# Mutating a minibinder against RimM

The target was the bacterial ribosome maturation factor RimM.

Target sequence: MTKPTNIHIGHCTSPHGIKGEFSFVLYNFDDSVLEDGMTLTLTPRSPESSVPQDGKEFKIKTIRIGNKAIATLEGVSDRNTVEAMIPFDIYLAREAFPETEDDEYYVNDLLGLEVYHYYTKSLLGRVMDFYENGAQIVLKIKTDKEIIEVLFLNQYIPVVDIEGGRLEIIPPIFVE

Starting binder: PLIYRQEPMEYRVFFKDKDEPLVEDFDAVDESDPNFVKLWAFKDGKVYIYRVPKSKIERIEKV

Predicted starting complex, target first:
Amino acid sequence: MTKPTNIHIGHCTSPHGIKGEFSFVLYNFDDSVLEDGMTLTLTPRSPESSVPQDGKEFKIKTIRIGNKAIATLEGVSDRNTVEAMIPFDIYLAREAFPETEDDEYYVNDLLGLEVYHYYTKSLLGRVMDFYENGAQIVLKIKTDKEIIEVLFLNQYIPVVDIEGGRLEIIPPIFVE
Amino acid sequence: PLIYRQEPMEYRVFFKDKDEPLVEDFDAVDESDPNFVKLWAFKDGKVYIYRVPKSKIERIEKV
């Protein structure tokens, strides 16, 4: 059984208004996946929080994202209850994120994947890290002998198989 | 944290030469090293990384 993974997507330290609204701070504000009806796990930042210290699931009743991310939770309808709950961290189950389009990937899904040679199918290593080069991503792959750098482009990495836990790459040839 | 496996970008690199610059196109350019430029190319089913002294490059254009 695969261990469930909760992704830390933001936090909340303040109410909004008097009718039980929260002002969420979301790390990925412009690309937030949050919608009405989604289930969040909240983990308190303070021992004084009414949220259980080991965390608790809450369902989003409404959420709107404009200049701020303003949310209500089912069962929370007044400011006093909101104030008793804050401050907390906000988590969303990995499974609740929308399906990605072709050639679109979450970074966390790439880290740790096994990396195979596209032509020989031999295991080369694992994705250990990445970095940005302008708008382009470069993966760092730990092999037996060295760390190799592979540009995240279709022709350089022909196969990305998240569910199978593998990448297939064309390893670079370093030329002086 | 969404990233994309992108199509190649075309960078045109003008290398210094005696009479006229030598011009080649590359899929990516990394200028982060103060003395060298890293260039990626895909040719005939193979991936190449070139490390070239900046002193040998006249200019780089994004196509």
């Amino acid at each position: 059984m695969t261990k469930p993974t909760n992704i830390h997507i933001g936090h909340c330290t303040s109410p909004h208004g008097i009718k039980g609204e929260f002002s969420f701070v979301l790390y990925n504000f412009d690309d937030s996946v949050l919608e009405d009806g989604m289930t969040l796990t909240l983990t308190p930042r303070s021992p004084e929080s009414s949220v259980p210290q080991d965390g608790k699931e809450f369902k989003i009743k409404t959420i709107r994202i404009g200049n701020k991310a303003i949310a209500t939770l089912e069962g929370v309808s007044d400011r006093n209850t909101v104030e008793a709950m804050i401050p907390f961290d906000i988590y969303l189950a990995r499974e609740a994120f929308p399906e990605t389009e072709d050639d679109e990937y979450y970074v966390n899904d790439l880290l740790g994947l096994e990396v195979y040679h596209y032509y020989t199918k031999s295991l080369l290593g694992r994705v250990m890290d990445f970095y940005e080069n302008g708008a382009q991503i470069v993966l760092k792959i730990k092999t037996d002998k060295e760390i190799i750098e592979v540009l995240f482009l279709n022709q350089y990495i022909p196969v990305v198989d998240i569910e199978g836990g593998r990448l297939e790459i064309i390893p670079p040839i370093f030329v002086e | 944290p969404l990233i994309y496996r992108q199509e190649p970008m075309e960078y045109r690199v003008f290398f210094k030469d005696k009479d006229e610059p030598l011009v080649e196109d590359f899929d990516a350019v990394d200028e982060s090293d103060p003395n060298f430029v890293k260039l990626w190319a895909f040719k005939d089913g193979k991936v190449y990384i070139y490390r070239v002294p900046k002193s040998k490059i006249e200019r780089i254009e994004k196509v």

The structures and binding effects described here are computed predictions, not measurements.

## 1. W40F

Binder Trp40, in strand 4, lay against target Leu151 and Tyr156. The W40F variant was predicted to bind about equally well, so the starting design remained the incumbent. Phenylalanine reached both residues, suggesting that a smaller ring could cover this hydrophobic patch.

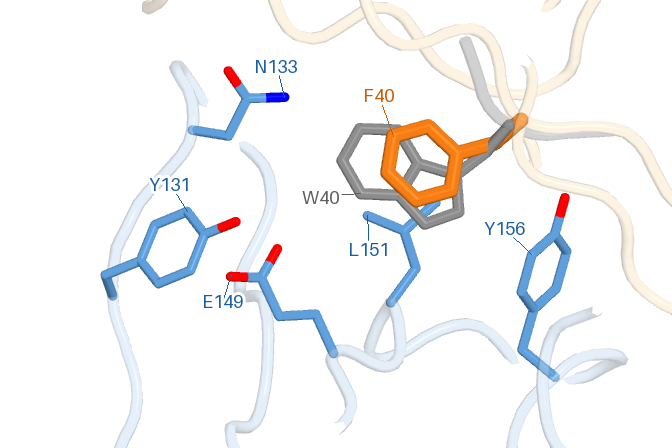
W40F, with the old side chain in gray, the new one in orange, and target residues including Leu151 and Tyr156 in blue. Each close-up shows one of several predicted models, with close polar atoms joined by dashes; the description keeps to bonds found in a majority of the models.

## 2. R5A and V47A

Binder Arg5, in strand 1, formed a salt bridge with target Asp103 and hydrogen bonds to Asn154, Ile157 and Pro158. Binder Val47, in strand 5, touched target Tyr156, Ile170 and Pro172. The modelled R5A/V47A complex was tighter than the incumbent's, and both mutations were carried forward.

Ala5 kept only a backbone hydrogen bond with target Asp103, while Ala47 still met target Tyr156 and Pro172. Relief of crowding may have outweighed the lost arginine contacts, but this variant could not separate the two mutations.

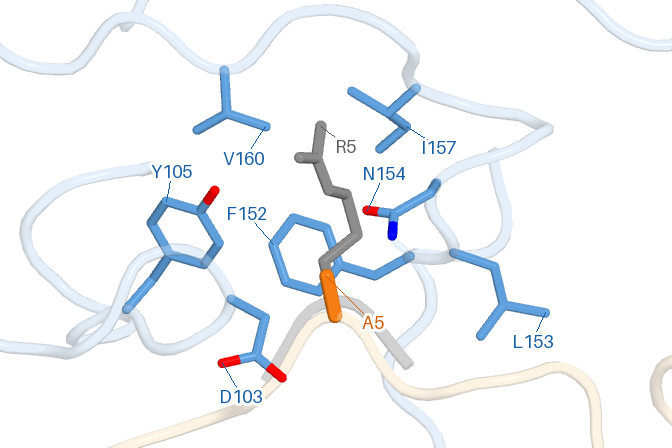
R5A beside target Asp103, Phe152, Asn154 and Ile157.

## 3. Y50H

Binder Tyr50, in strand 5, rested on target Val175. Once Y50H was introduced, the predicted interaction stayed much the same, and the incumbent was retained. Histidine made the same contact, which apparently did not require tyrosine's particular ring.

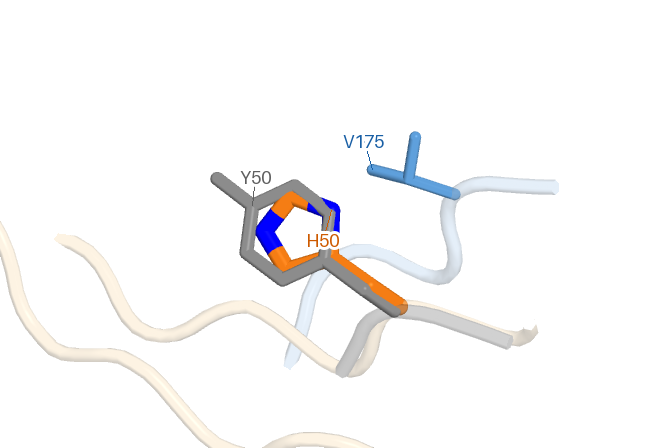
Y50H beside target Val175.

## 4. M9I and A47L

Binder loop residue Met9 touched target Gln136, and binder Ala47 sat against target Tyr156 and Pro172. Together, M9I and A47L greatly weakened predicted binding and were dropped.

The variant could not be placed reliably on the target. Leucine may have been too bulky for its site, although the branched isoleucine could also have contributed.

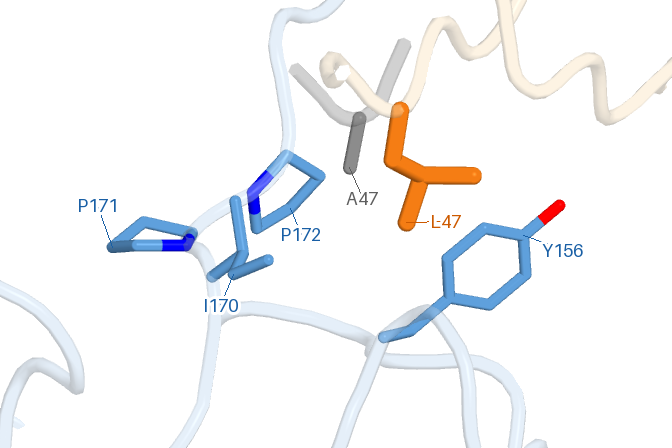
A47L among target Tyr156, Ile170, Pro171 and Pro172.

## 5. F42L

Binder Phe42, in strand 4, contacted target Gln155, Tyr156 and Ile170. The computed verdict on F42L was improved binding, and this variant became the incumbent.

Leucine gave up target Ile170 but kept the other partners, and binder Gln6 gained a contact with target Phe152. A smaller hydrophobic side chain may have let the binder settle more comfortably.

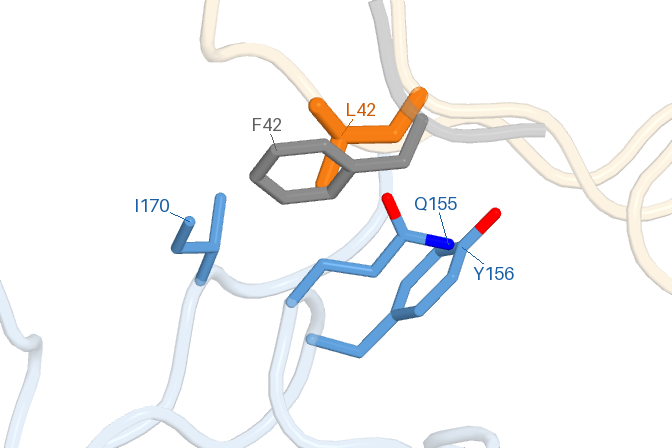
F42L with target Gln155, Tyr156 and Ile170.

## 6. Q6P

Binder Gln6, in the loop after strand 1, lay against target Phe152 and Leu153. The Q6P variant was predicted to bind worse and was set aside. Proline reached only Leu153, so the lost packing or a stiffer loop could have been responsible.

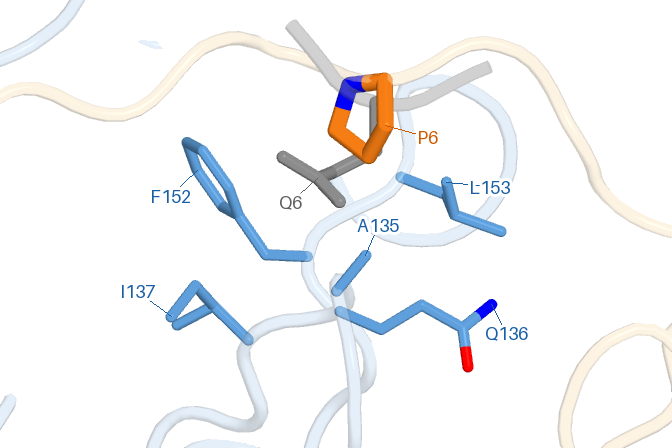
Q6P near target Phe152 and Leu153.

## 7. Y11T

Binder Tyr11, in strand 2, only grazed target Gln136. The Y11T complex was modelled as less tightly bound than the incumbent's. Threonine made no lasting contact with the target. So small a change in contacts did not explain the result, though the ring may have supported the binder's own fold.

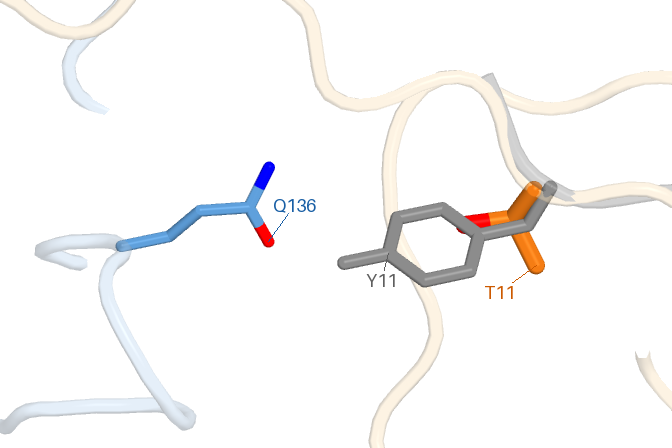
Y11T near target Gln136.

## 8. L42S

Binder Leu42 leaned on target Gln155 and Tyr156. With L42S in place, the predicted interaction weakened, so leucine stayed.

Serine kept the packing and backbone hydrogen bond with target Tyr156 but lost Gln155. Taken with F42L, this suggested that a medium-sized hydrophobic side chain suited the site better than either a ring or a small polar group.

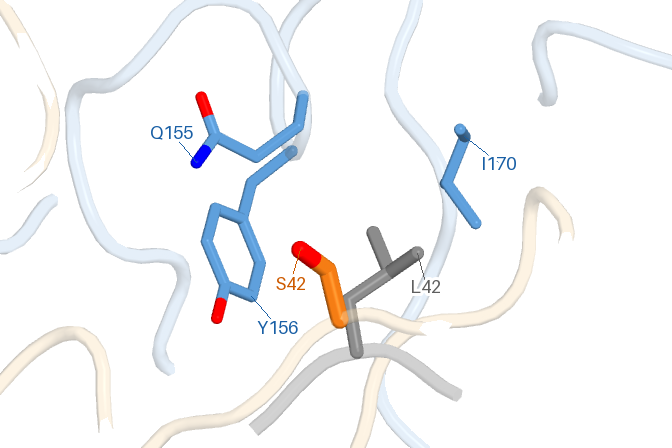
L42S beside target Gln155, Tyr156 and Ile170.

## 9. Y11A and D27S

Binder Tyr11 brushed target Gln136. Binder Asp27, in strand 3, hydrogen-bonded to target Gln155 and Tyr156 and, through its backbone, to Gln136. Y11A and D27S sharply weakened computed binding, and neither was kept.

Ala11 had no stable target partner, and Ser27 lost the bond to target Gln155 while keeping the others. Either mutation could have mattered, since replacing Tyr11 alone had already been costly.

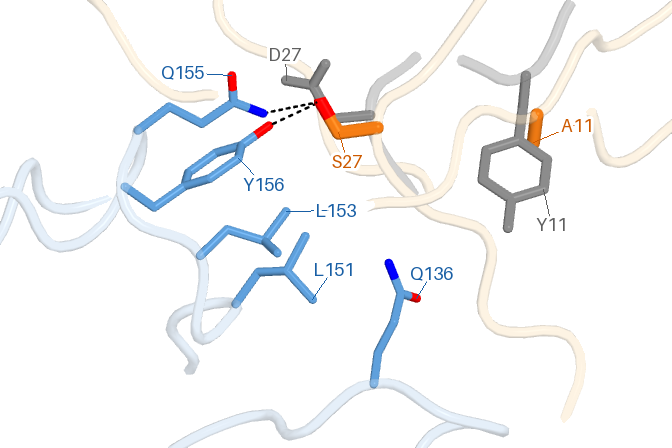
D27S and Y11A with target Gln136, Gln155 and Tyr156.

## 10. P1Q

The binder's N-terminal Pro1 touched target Val107 and shared a backbone hydrogen bond with it. The prediction for P1Q was reduced binding, and the incumbent stood.

Glutamine preserved both interactions. Elsewhere, binder Gln6 lost target Phe152 while binder Ile3 and Tyr4 gained contacts, leaving no clear explanation.

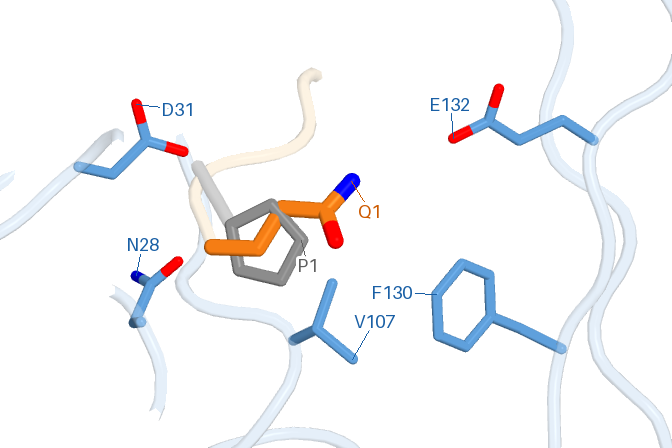
P1Q near target Val107, Phe130 and Glu132.

## 11. A47V

In the incumbent, binder Ala47 nestled among target Tyr156, Ile170 and Pro172, with its backbone bonded to Ile173. The A47V variant, which restored the starting residue, was predicted to bind far worse and was discarded.

Valine had the same partners, so its extra bulk probably strained a snug fit. This reversal suggested that V47A had contributed to the gain in variant 2, while the effect of R5A alone remained unknown.

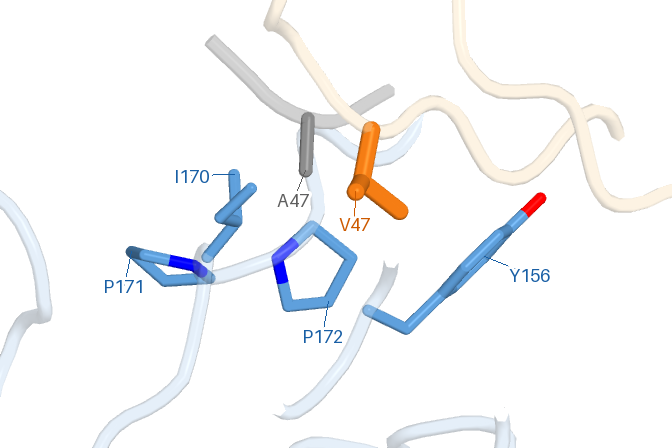
A47V among target Tyr156, Ile170 and Pro172.

## 12. D27L

Binder Asp27 formed hydrogen bonds with target Gln155 and Tyr156. The modelled D27L complex was much weaker than the incumbent's, so aspartate stayed.

No dependable binding arrangement emerged. Leucine resembles aspartate in shape, but its side chain cannot form hydrogen bonds, which pointed to a need for polarity here.

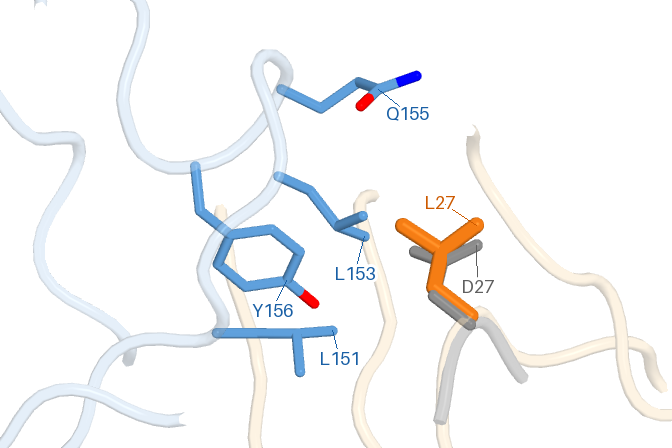
D27L with target Leu151, Leu153, Gln155 and Tyr156.

## 13. A47Y

The methyl group of binder Ala47 faced target Tyr156, Ile170 and Pro172. Once A47Y was introduced, the predicted interaction weakened greatly, and alanine was retained.

Tyrosine added packing with target Val150 and a hydrogen bond to the backbone of Leu151, but binder Trp40 and Ala41 both lost hold of target Tyr156. The large ring seemed to gain its contacts by disturbing those of its neighbors.

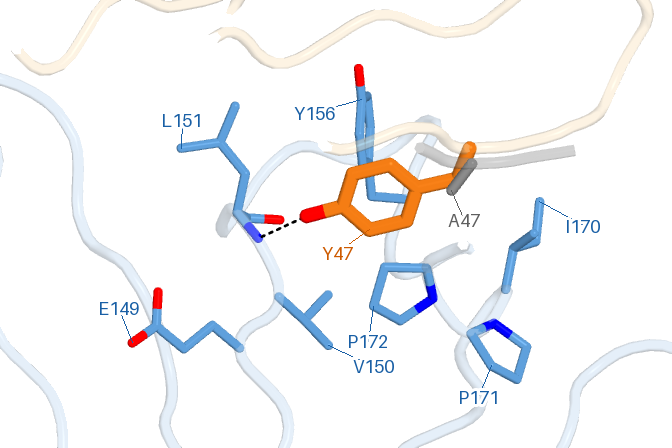
A47Y among target Val150, Leu151, Tyr156 and Pro172.

## 14. D27F and W40F

Binder Asp27 bonded to target Gln155 and Tyr156, while binder Trp40 covered target Val138, Leu151 and Tyr156. D27F with W40F severely weakened predicted binding, and the pair was dropped.

The binder's position on the target became uncertain. Because W40F had been roughly neutral in the starting design, losing the aspartate was the likelier cause, though D27F was not tried alone.

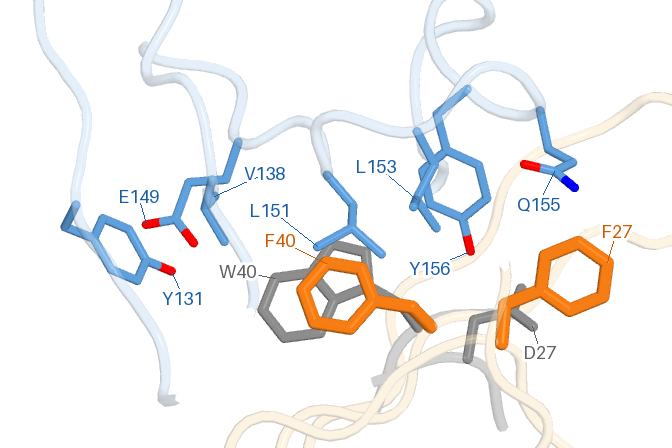
D27F and W40F with target Val138, Leu151, Gln155 and Tyr156.

## 15. G45K

Binder Gly45, in the loop between strands 4 and 5, lay just within reach of target Tyr119 and Ile170. The computed verdict on G45K was reduced binding, leaving the incumbent in place.

Lysine rested on target Tyr119, but binder Trp40 lost contact with target Tyr156. Glycine permits backbone angles that other residues resist, and the turn may have depended on them.

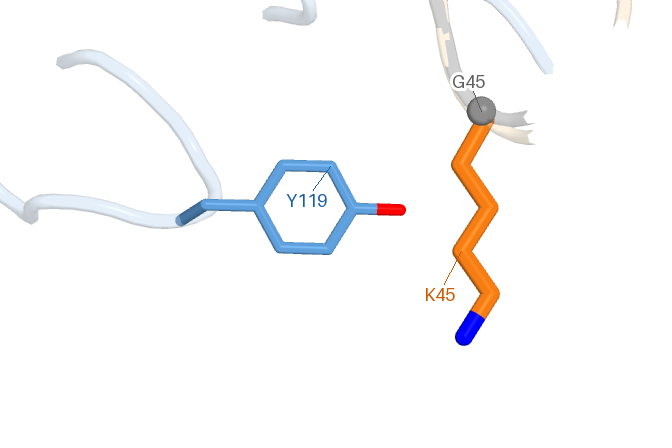
G45K beside target Tyr119.

## 16. D27Y

Binder Asp27 lay against target Tyr156, hydrogen-bonding to it and to Gln155. The D27Y variant was predicted to bind far worse and was not adopted.

Tyrosine touched target Leu153, Gln155 and Tyr156 but made neither of those bonds, and binder Leu42 lost its interactions with target Tyr156. Added packing apparently could not replace a compact polar group.

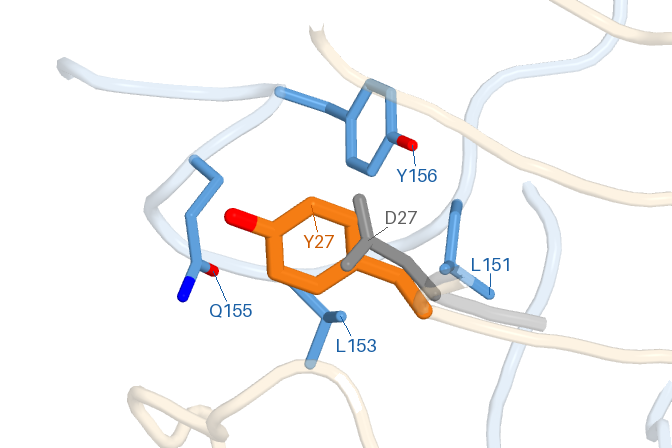
D27Y with target Leu153, Gln155 and Tyr156.

## 17. Y4I

Binder Tyr4, in strand 1, rested against target Glu104. The Y4I complex was predicted to be tighter than the incumbent's, and the mutation was kept.

Ile4 formed a backbone hydrogen bond with target Tyr105 and settled among Val107, Leu110, Ile137 and Phe152, the site that binder Ile3 had filled in the starting design. The strand had thus slipped by one residue. Binder Glu7 gained contacts with target Ala135 and Gln136, and binder Pro8 with target Leu153. The benefit probably came from reseating this whole segment.

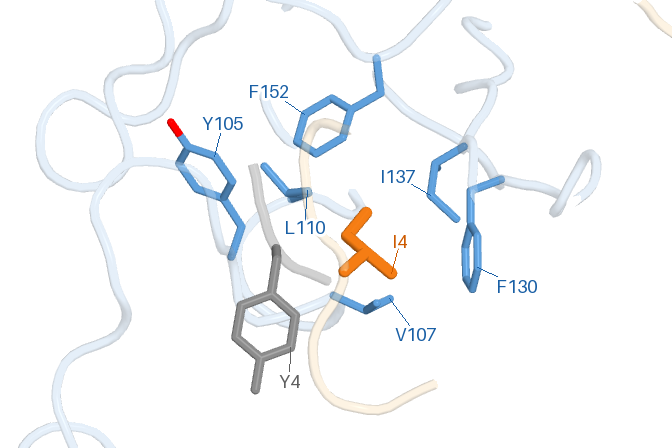
Y4I, with the old binder overlaid on the new pose, near target Tyr105, Val107, Leu110, Ile137 and Phe152.

## The final design and what RimM favored

The best design carried Y4I, R5A, F42L and V47A, and was predicted to bind far better than the starting binder, with a confidently modelled interface.

Final binder: PLIIAQEPMEYRVFFKDKDEPLVEDFDAVDESDPNFVKLWALKDGKAYIYRVPKSKIERIEKV

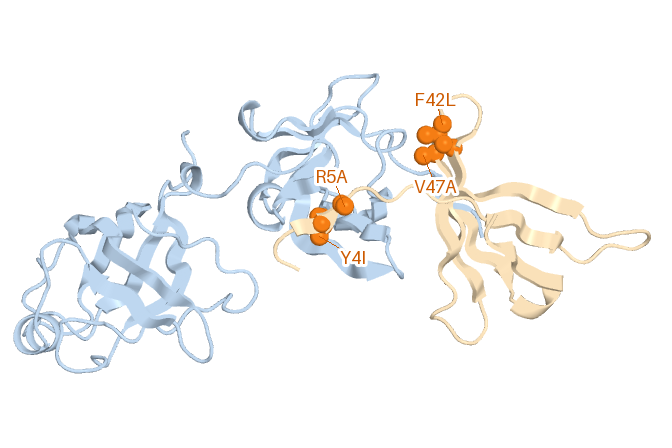
The final complex, with the target in pale blue, the binder in pale orange, and side chains that differ from the start as orange spheres.

The predictions favored backbone pairing with two stretches of the target. The binder's N-terminal segment ran along target Asp103 to Val107, placing aliphatic Ile4 in a hydrophobic site, while strand 5 paired with target Ile173 and Val175.

The most sensitive binder positions surrounded target Tyr156. The models favored a compact, hydrogen-bonding aspartate at 27, a medium-sized hydrophobic leucine at 42 and a small alanine at 47. Binder positions 40 and 50 each tolerated another aromatic ring, while Pro1, Gln6, Tyr11 and Gly45 outperformed the replacements tried.

The predictions disfavored hydrophobic or aromatic residues at binder position 27, a small polar residue at 42, and extra bulk at 47, even when that bulk made new contacts.